# Designing a minibinder against a PaaI family thioesterase

Our target is a PaaI family thioesterase from Pseudomonadota. The site combines an exposed strand edge with neighboring helices and loops, and the binder is a miniprotein of 70 residues. Every structure and binding effect here is a computed prediction, and nothing has been measured.

Target sequence: MVKMTIEEMAGYLDEVFPQVDGMFGIDRIDDELVVMRLLNHDRHLRPGGTVSGPAMFSLADVVAYVAVLAHVGREALAVTTHCSIDFMRKPEAGVDLLAEGRVLKMGRALAVIDVLLFSEGNRQPVAHASLTYSIPPKRTERAAG

Starting binder: SNELKVSVTIDVEEIGGKLKAVLIINITASNPSLLEEVKEIVEEWYKLFEQFIEFKWGHYFAEKKKLENQ

The two are predicted to dock like this:
Amino acid sequence: MVKMTIEEMAGYLDEVFPQVDGMFGIDRIDDELVVMRLLNHDRHLRPGGTVSGPAMFSLADVVAYVAVLAHVGREALAVTTHCSIDFMRKPEAGVDLLAEGRVLKMGRALAVIDVLLFSEGNRQPVAHASLTYSIPPKRTERAAG
Amino acid sequence: SNELKVSVTIDVEEIGGKLKAVLIINITASNPSLLEEVKEIVEEWYKLFEQFIEFKWGHYFAEKKKLENQ
Repeated sequence: MVKMTIEEMAGYLDEVFPQVDGMFGIDRIDDELVVMRLLNHDRHLRPGGTVSGPAMFSLADVVAYVAVLAHVGREALAVTTHCSIDFMRKPEAGVDLLAEGRVLKMGRALAVIDVLLFSEGNRQPVAHASLTYSIPPKRTERAAG
Repeated sequence: SNELKVSVTIDVEEIGGKLKAVLIINITASNPSLLEEVKEIVEEWYKLFEQFIEFKWGHYFAEKKKLENQ
């Protein structure tokens, strides 16, 4: 069950990541899939006009973070503890980069997200990432007052 | 023709109040002429790794502290 709309999530990301204004778009948030994009701007590009591996990783991490927060809400403490990313193909110049995040497991204190990245208009993935987030439960109840 | 295969793993844990962070970069290059590219990739990912730790875990600890004050 999704706890945040696209508008609520975009607002939250603007609060947390103000320096990336205009860099990302959120295309979709639902129970099974989050889709985001890295907008094609010259400032994201490397020599040769393509998106770098680190930029692809950053998009994958943001998509996975959004997927976790959409399920558990923005008040939860969530942090990346594991990321594995494999690069399969060079991304295409001149188009947006898309990332599709799927929650594979939403456990009590841990979430696993699978991310595929694509150049817009091409269904062959350019990269695949697997991310694990820790969502620490508060095992000791906070003392009231 | 000139092919690089790259995979990267980042693991971070908090153990006993300390962070344990590991960066693994696996690079397969089809020929030795790619060595300069391999070096650039390693440097680029190490820089990302440092920024990733500071940003994600810095944000996490800041949010954790806010919740402790409620």

At the start, the binder's first strand pairs with the target strand running from T81 to F87. Its helix lies across target P54, F57 and D61 and reaches toward target L77. Each candidate carries edits to the binder and is compared with the reference, our best design so far.

## Candidate 1: T9W+L67K

We begin with strand residue T9, which grazes target H82, C83 and S84, and helix residue L67, which rests on target L77. T9W+L67K is expected to weaken the complex, so the start remains our reference.

W9 lies against target H82, while K67 sits beside target R139, where like charges may repel. The binder also shifts, and its V6 and V8 lose their backbone hydrogen bonds to the target strand.

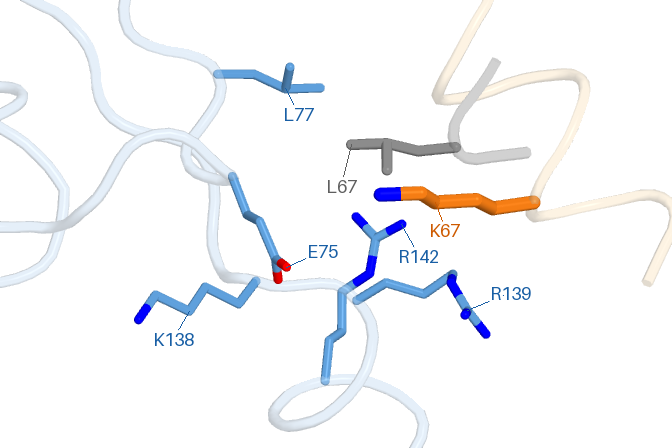
L67K near target L77, K138 and R139, with the old side chain gray, the new one orange and target residues blue. These views use one predicted model apiece and draw its polar contacts as dashes; the text counts only contacts that most of the models share.

## Candidate 2: V8M+F55I

V8 pairs through its backbone with target I85, and F55, on the helix, only brushes target F17. Modeling suggests that, upon V8M+F55I, the binder gains affinity. This becomes the reference.

M8 keeps the pairing and adds side-chain contact with target F57 and I85, while I55 settles against target F17 and Q19. Both plausibly bury more nonpolar surface, though we cannot divide the credit.

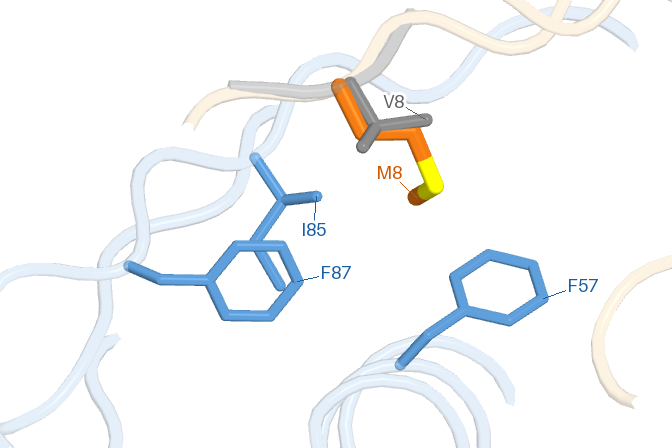
V8M with target F57, I85 and F87.

## Candidate 3: F49G+I55A

On the helix, F49 covers target P54 and F57, and I55 meets target F17 and Q19. With F49G+I55A in place, predicted binding falls sharply, and we keep the reference.

Neither small residue holds on to the target. The likely cost is lost hydrophobic packing, and glycine may also loosen the helix.

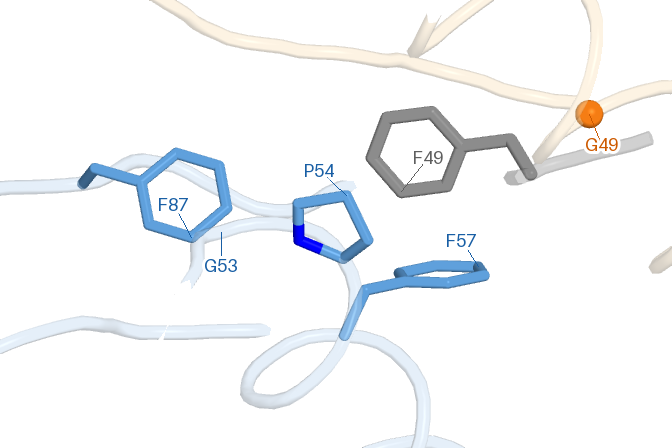
F49G with target G53, P54, F57 and F87.

## Candidate 4: I10L+V12I

Back on the strand, I10 touches target F57 and pairs with target C83, while V12 pairs with target T81. I10L+V12I is expected to strengthen the complex, and we carry both edits forward.

Both positions keep their partners, and binder M8 trades target F57 for F87. A subtly better fit is possible, but the contacts do not explain the gain.

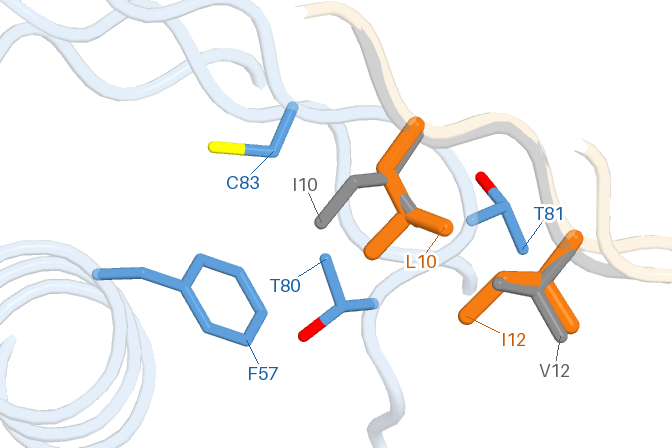
I10L+V12I with target F57, T80, T81 and C83.

## Candidate 5: L10M+K56A

L10 lies against target F57. Helix residue K56 touches target F17 and Y65, forms a salt bridge with target D61 and hydrogen-bonds to target Y133. Modeling suggests that, upon L10M+K56A, the binder loses much of its affinity. The reference stands.

M10 stays paired with target C83 but leaves target F57, and A56 reaches nothing. I suspect the missing lysine, whose long chain and charged tip suit an acid surrounded by aromatic rings.

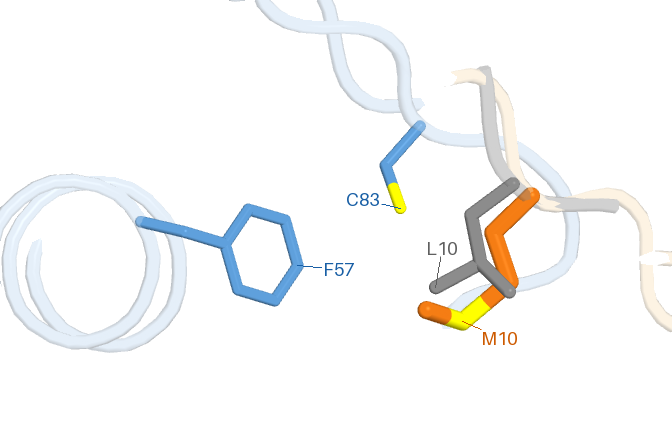
L10M with target F57 and C83.

## Candidate 6: K64E+L67G

Near the helix's end, K64 skims target L77 and L67 leans on it. With K64E+L67G in place, predicted binding drops steeply, so we discard the pair.

Both positions lose touch with the target, and the binder repositions. Removing the leucine may release this end of the helix, although the charge reversal could contribute.

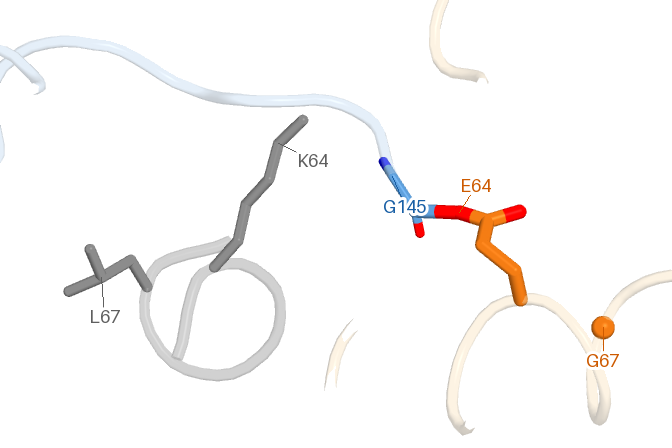
L67G+K64E with target G145, the old binder overlaid on the new pose.

## Candidate 7: T9S+I55V

T9 now sits against target S84, and I55 against target F17 and Q19. T9S+I55V is expected to weaken the complex greatly, and the reference holds.

Each side chain loses just one carbon and keeps its partners. Elsewhere, binder L10 leaves target F57 and binder F49 leaves target P54. Looser packing is conceivable, but the local contacts hardly explain so large a loss.

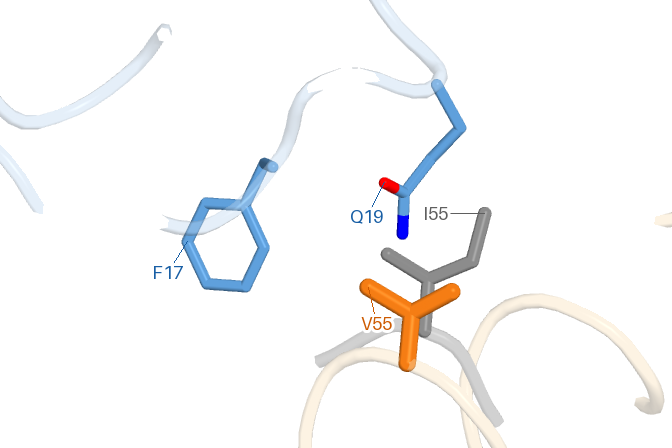
I55V with target F17 and Q19.

## Candidate 8: S7D+L67F

Strand residue S7 contacts target D86, and L67 contacts target L77. Modeling suggests that, upon S7D+L67F, the binder loses affinity. Neither edit is kept.

F67 still meets target L77, but D7 only grazes target I85, D86 and F87. Placing one aspartate near another is a plausible penalty, though we cannot clear the phenylalanine.

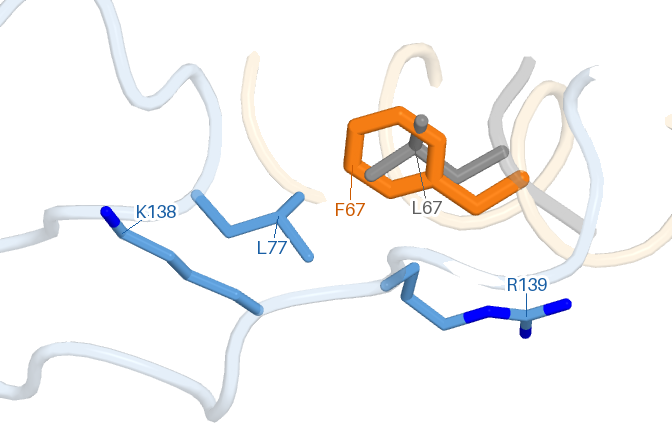
L67F with target L77, K138 and R139.

## Candidate 9: F49L+K56L

We return to F49, over target P54 and F57, and K56, with its bonds to target D61 and Y133. With F49L+K56L in place, predicted binding falls, leaving the reference unchanged.

L49 keeps both partners, whereas L56 retains only target F17. Leucine can supply neither the salt bridge nor the hydrogen bond, which again points toward the lysine.

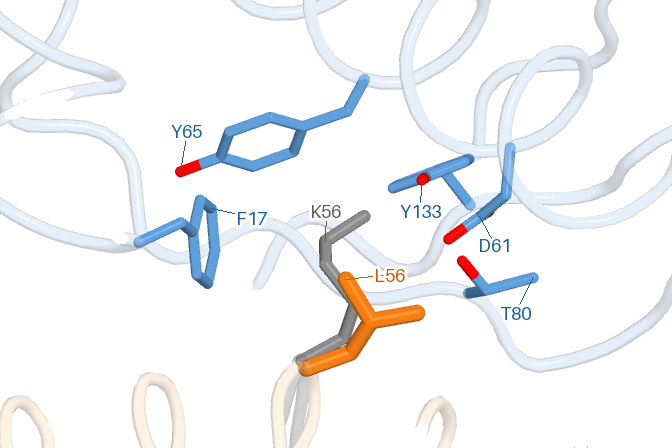
K56L with target F17, D61, Y65, T80 and Y133.

## Candidate 10: L10M+F52Y

L10 touches target F57, and helix residue F52 nestles among target F57, S58, D61 and V62. L10M+F52Y is expected to leave the complex about as strong as before, so we stay with the reference.

Y52 preserves the ring's contacts and adds a hydrogen bond to target D61, perhaps offset by the cost of shedding water. M10 keeps target F57 this time and gains a hydrogen bond with target H82. Its apparent tolerance here adds to our suspicion of K56A in candidate 5.

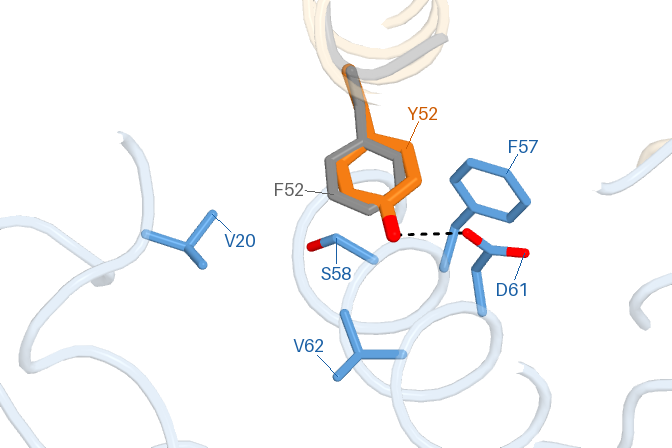
F52Y with target V20, F57, S58, D61 and V62.

## Candidate 11: S7R+H59W

S7 lies by target D86, and H59, on the helix, by target V16 and F17. Modeling suggests that, upon S7R+H59W, the binder loses affinity, and we set the pair aside.

R7 forms a salt bridge with target D86 and a hydrogen bond with target S84. W59 keeps the same partners, while binder F52 loses target V62. The bulky tryptophan might nudge the helix, but the contacts leave the cause unclear.

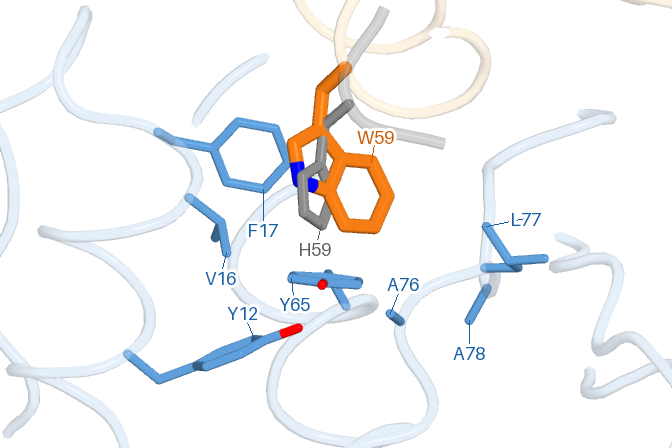
H59W with target Y12, V16, F17 and Y65.

## Candidate 12: V6A+F52E

V6 meets target F87 through both backbone and side chain, and F52 sits between target F57, S58, D61 and V62. With V6A+F52E in place, predicted binding falls a long way. The reference remains.

A6 loses the pairing and scarcely reaches target F87. E52 hydrogen-bonds to target T80 but brings negative charge close to target D61. A frayed strand, charge repulsion and the missing ring could all contribute.

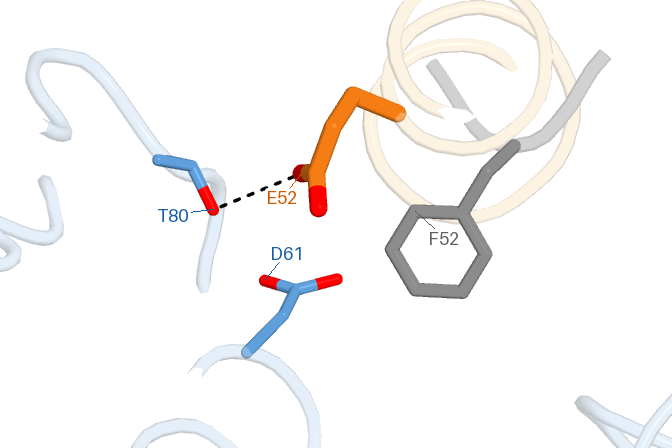
F52E with target D61 and T80, the old binder overlaid on the new pose.

## Candidate 13: F49V+Y60N

F49 covers target P54 and F57, while Y60, farther along the helix, spans target L77, V79 and P136. F49V+Y60N is expected to weaken the complex severely, so it goes no further.

V49 keeps both partners, but N60 has no lasting contact, and binder W57 loses its hydrogen bond to the backbone of target T80. A short polar side chain probably cannot cover this nonpolar patch.

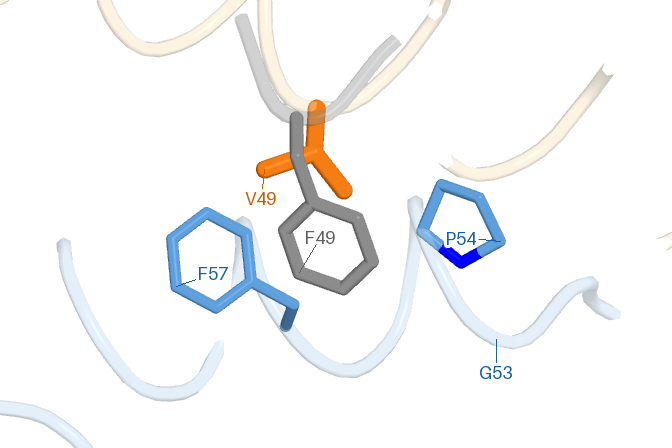
F49V with target G53, P54 and F57.

## Candidate 14: F49I+E63L

Here we edit F49, still over target P54 and F57, together with helix residue E63, which just brushes target L77. Modeling suggests that, upon F49I+E63L, the binder gains affinity. This is our new reference.

I49 holds the same partners. L63 fits against target E75 and L77, and binder K66 gains a salt bridge with target E75. Replacing an acid with leucine plausibly suits both neighbors, though the isoleucine may help too.

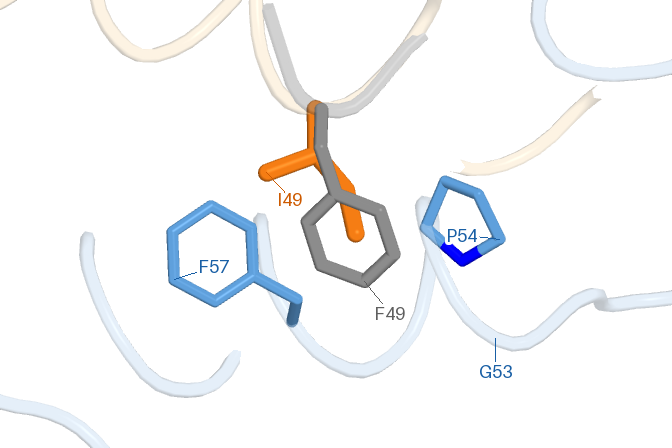
F49I with target G53, P54 and F57.

## Candidate 15: L48V+Y60R

Helix residue L48 touches target P54, and Y60 covers target L77, V79 and P136. With L48V+Y60R in place, predicted binding drops heavily, and we keep the reference.

V48 still reaches target P54, but R60 retains only target V79, and binder W57 again loses its hydrogen bond. Like asparagine, arginine seems a poor substitute for a broad ring on this surface.

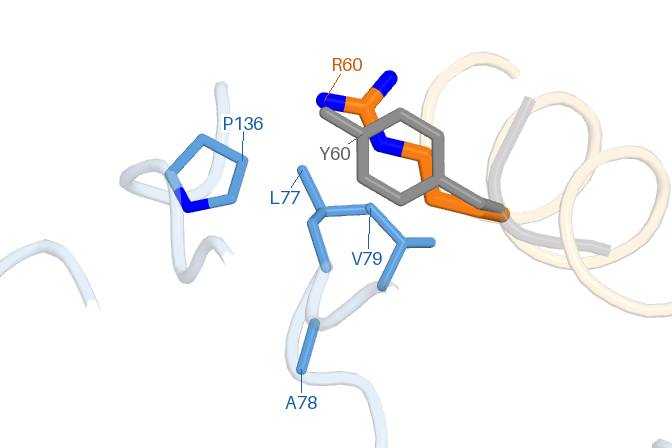
Y60R with target L77, A78, V79 and P136.

## Candidate 16: I12Y+W57A

I12 pairs with target T81. On the helix, W57 lies on target V79 and hydrogen-bonds to the backbone of target T80. I12Y+W57A is expected to weaken the complex substantially, so neither edit is adopted.

Y12 on the binder keeps the pairing and adds contact with target T80 and T81, while A57 loses touch altogether. Losing the tryptophan, which both packs and donates a hydrogen bond, is the likelier cause.

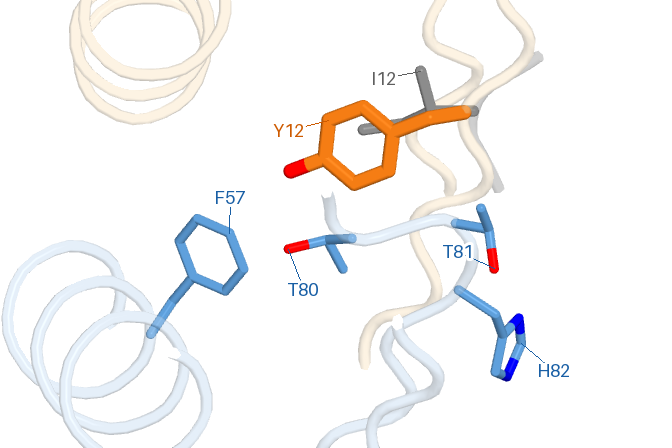
I12Y with target F57, T80, T81 and H82.

## The overall best design

Candidate 14 is our best, carrying V8M+I10L+V12I+F49I+F55I+E63L. It is predicted to bind far better than the start, with a confidently modeled interface.

Final binder: SNELKVSMTLDIEEIGGKLKAVLIINITASNPSLLEEVKEIVEEWYKLIEQFIEIKWGHYFALKKKLENQ

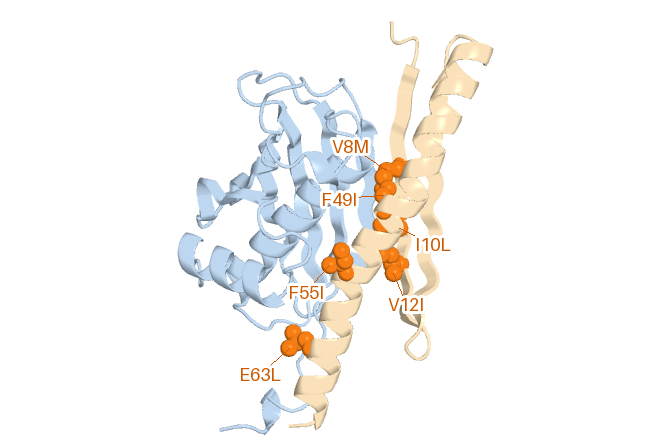
The final complex, with the target pale blue, the binder pale orange and side chains that differ from the start as orange spheres.

## What this target wants

Because the edits come in pairs, our preferences for single positions are inferences. The predictions favor a binder strand whose positions 6, 8, 10 and 12 pair with target F87, I85, C83 and T81. Nonpolar side chains suit these positions, with M8 and L10 reaching target F57.

On the binder's helix, they favor hydrophobic residues at 45, 48 and 49 around target P54, an aromatic ring at 52, and isoleucine at 55 beside target F17. Lysine at 56 answers target D61 and Y133. W57 and Y60 cover the surface around target V79, and leucines at 63 and 67 meet target L77.

The predictions disfavor trimming these side chains, replacing Y60 with asparagine or arginine, and placing like charges near target D61, D86 or R139. Nor does an added salt bridge or hydrogen bond guarantee a predicted gain. What they favor overall is close nonpolar packing around an intact strand pairing, with the polar bonds of binder K56 and W57 preserved.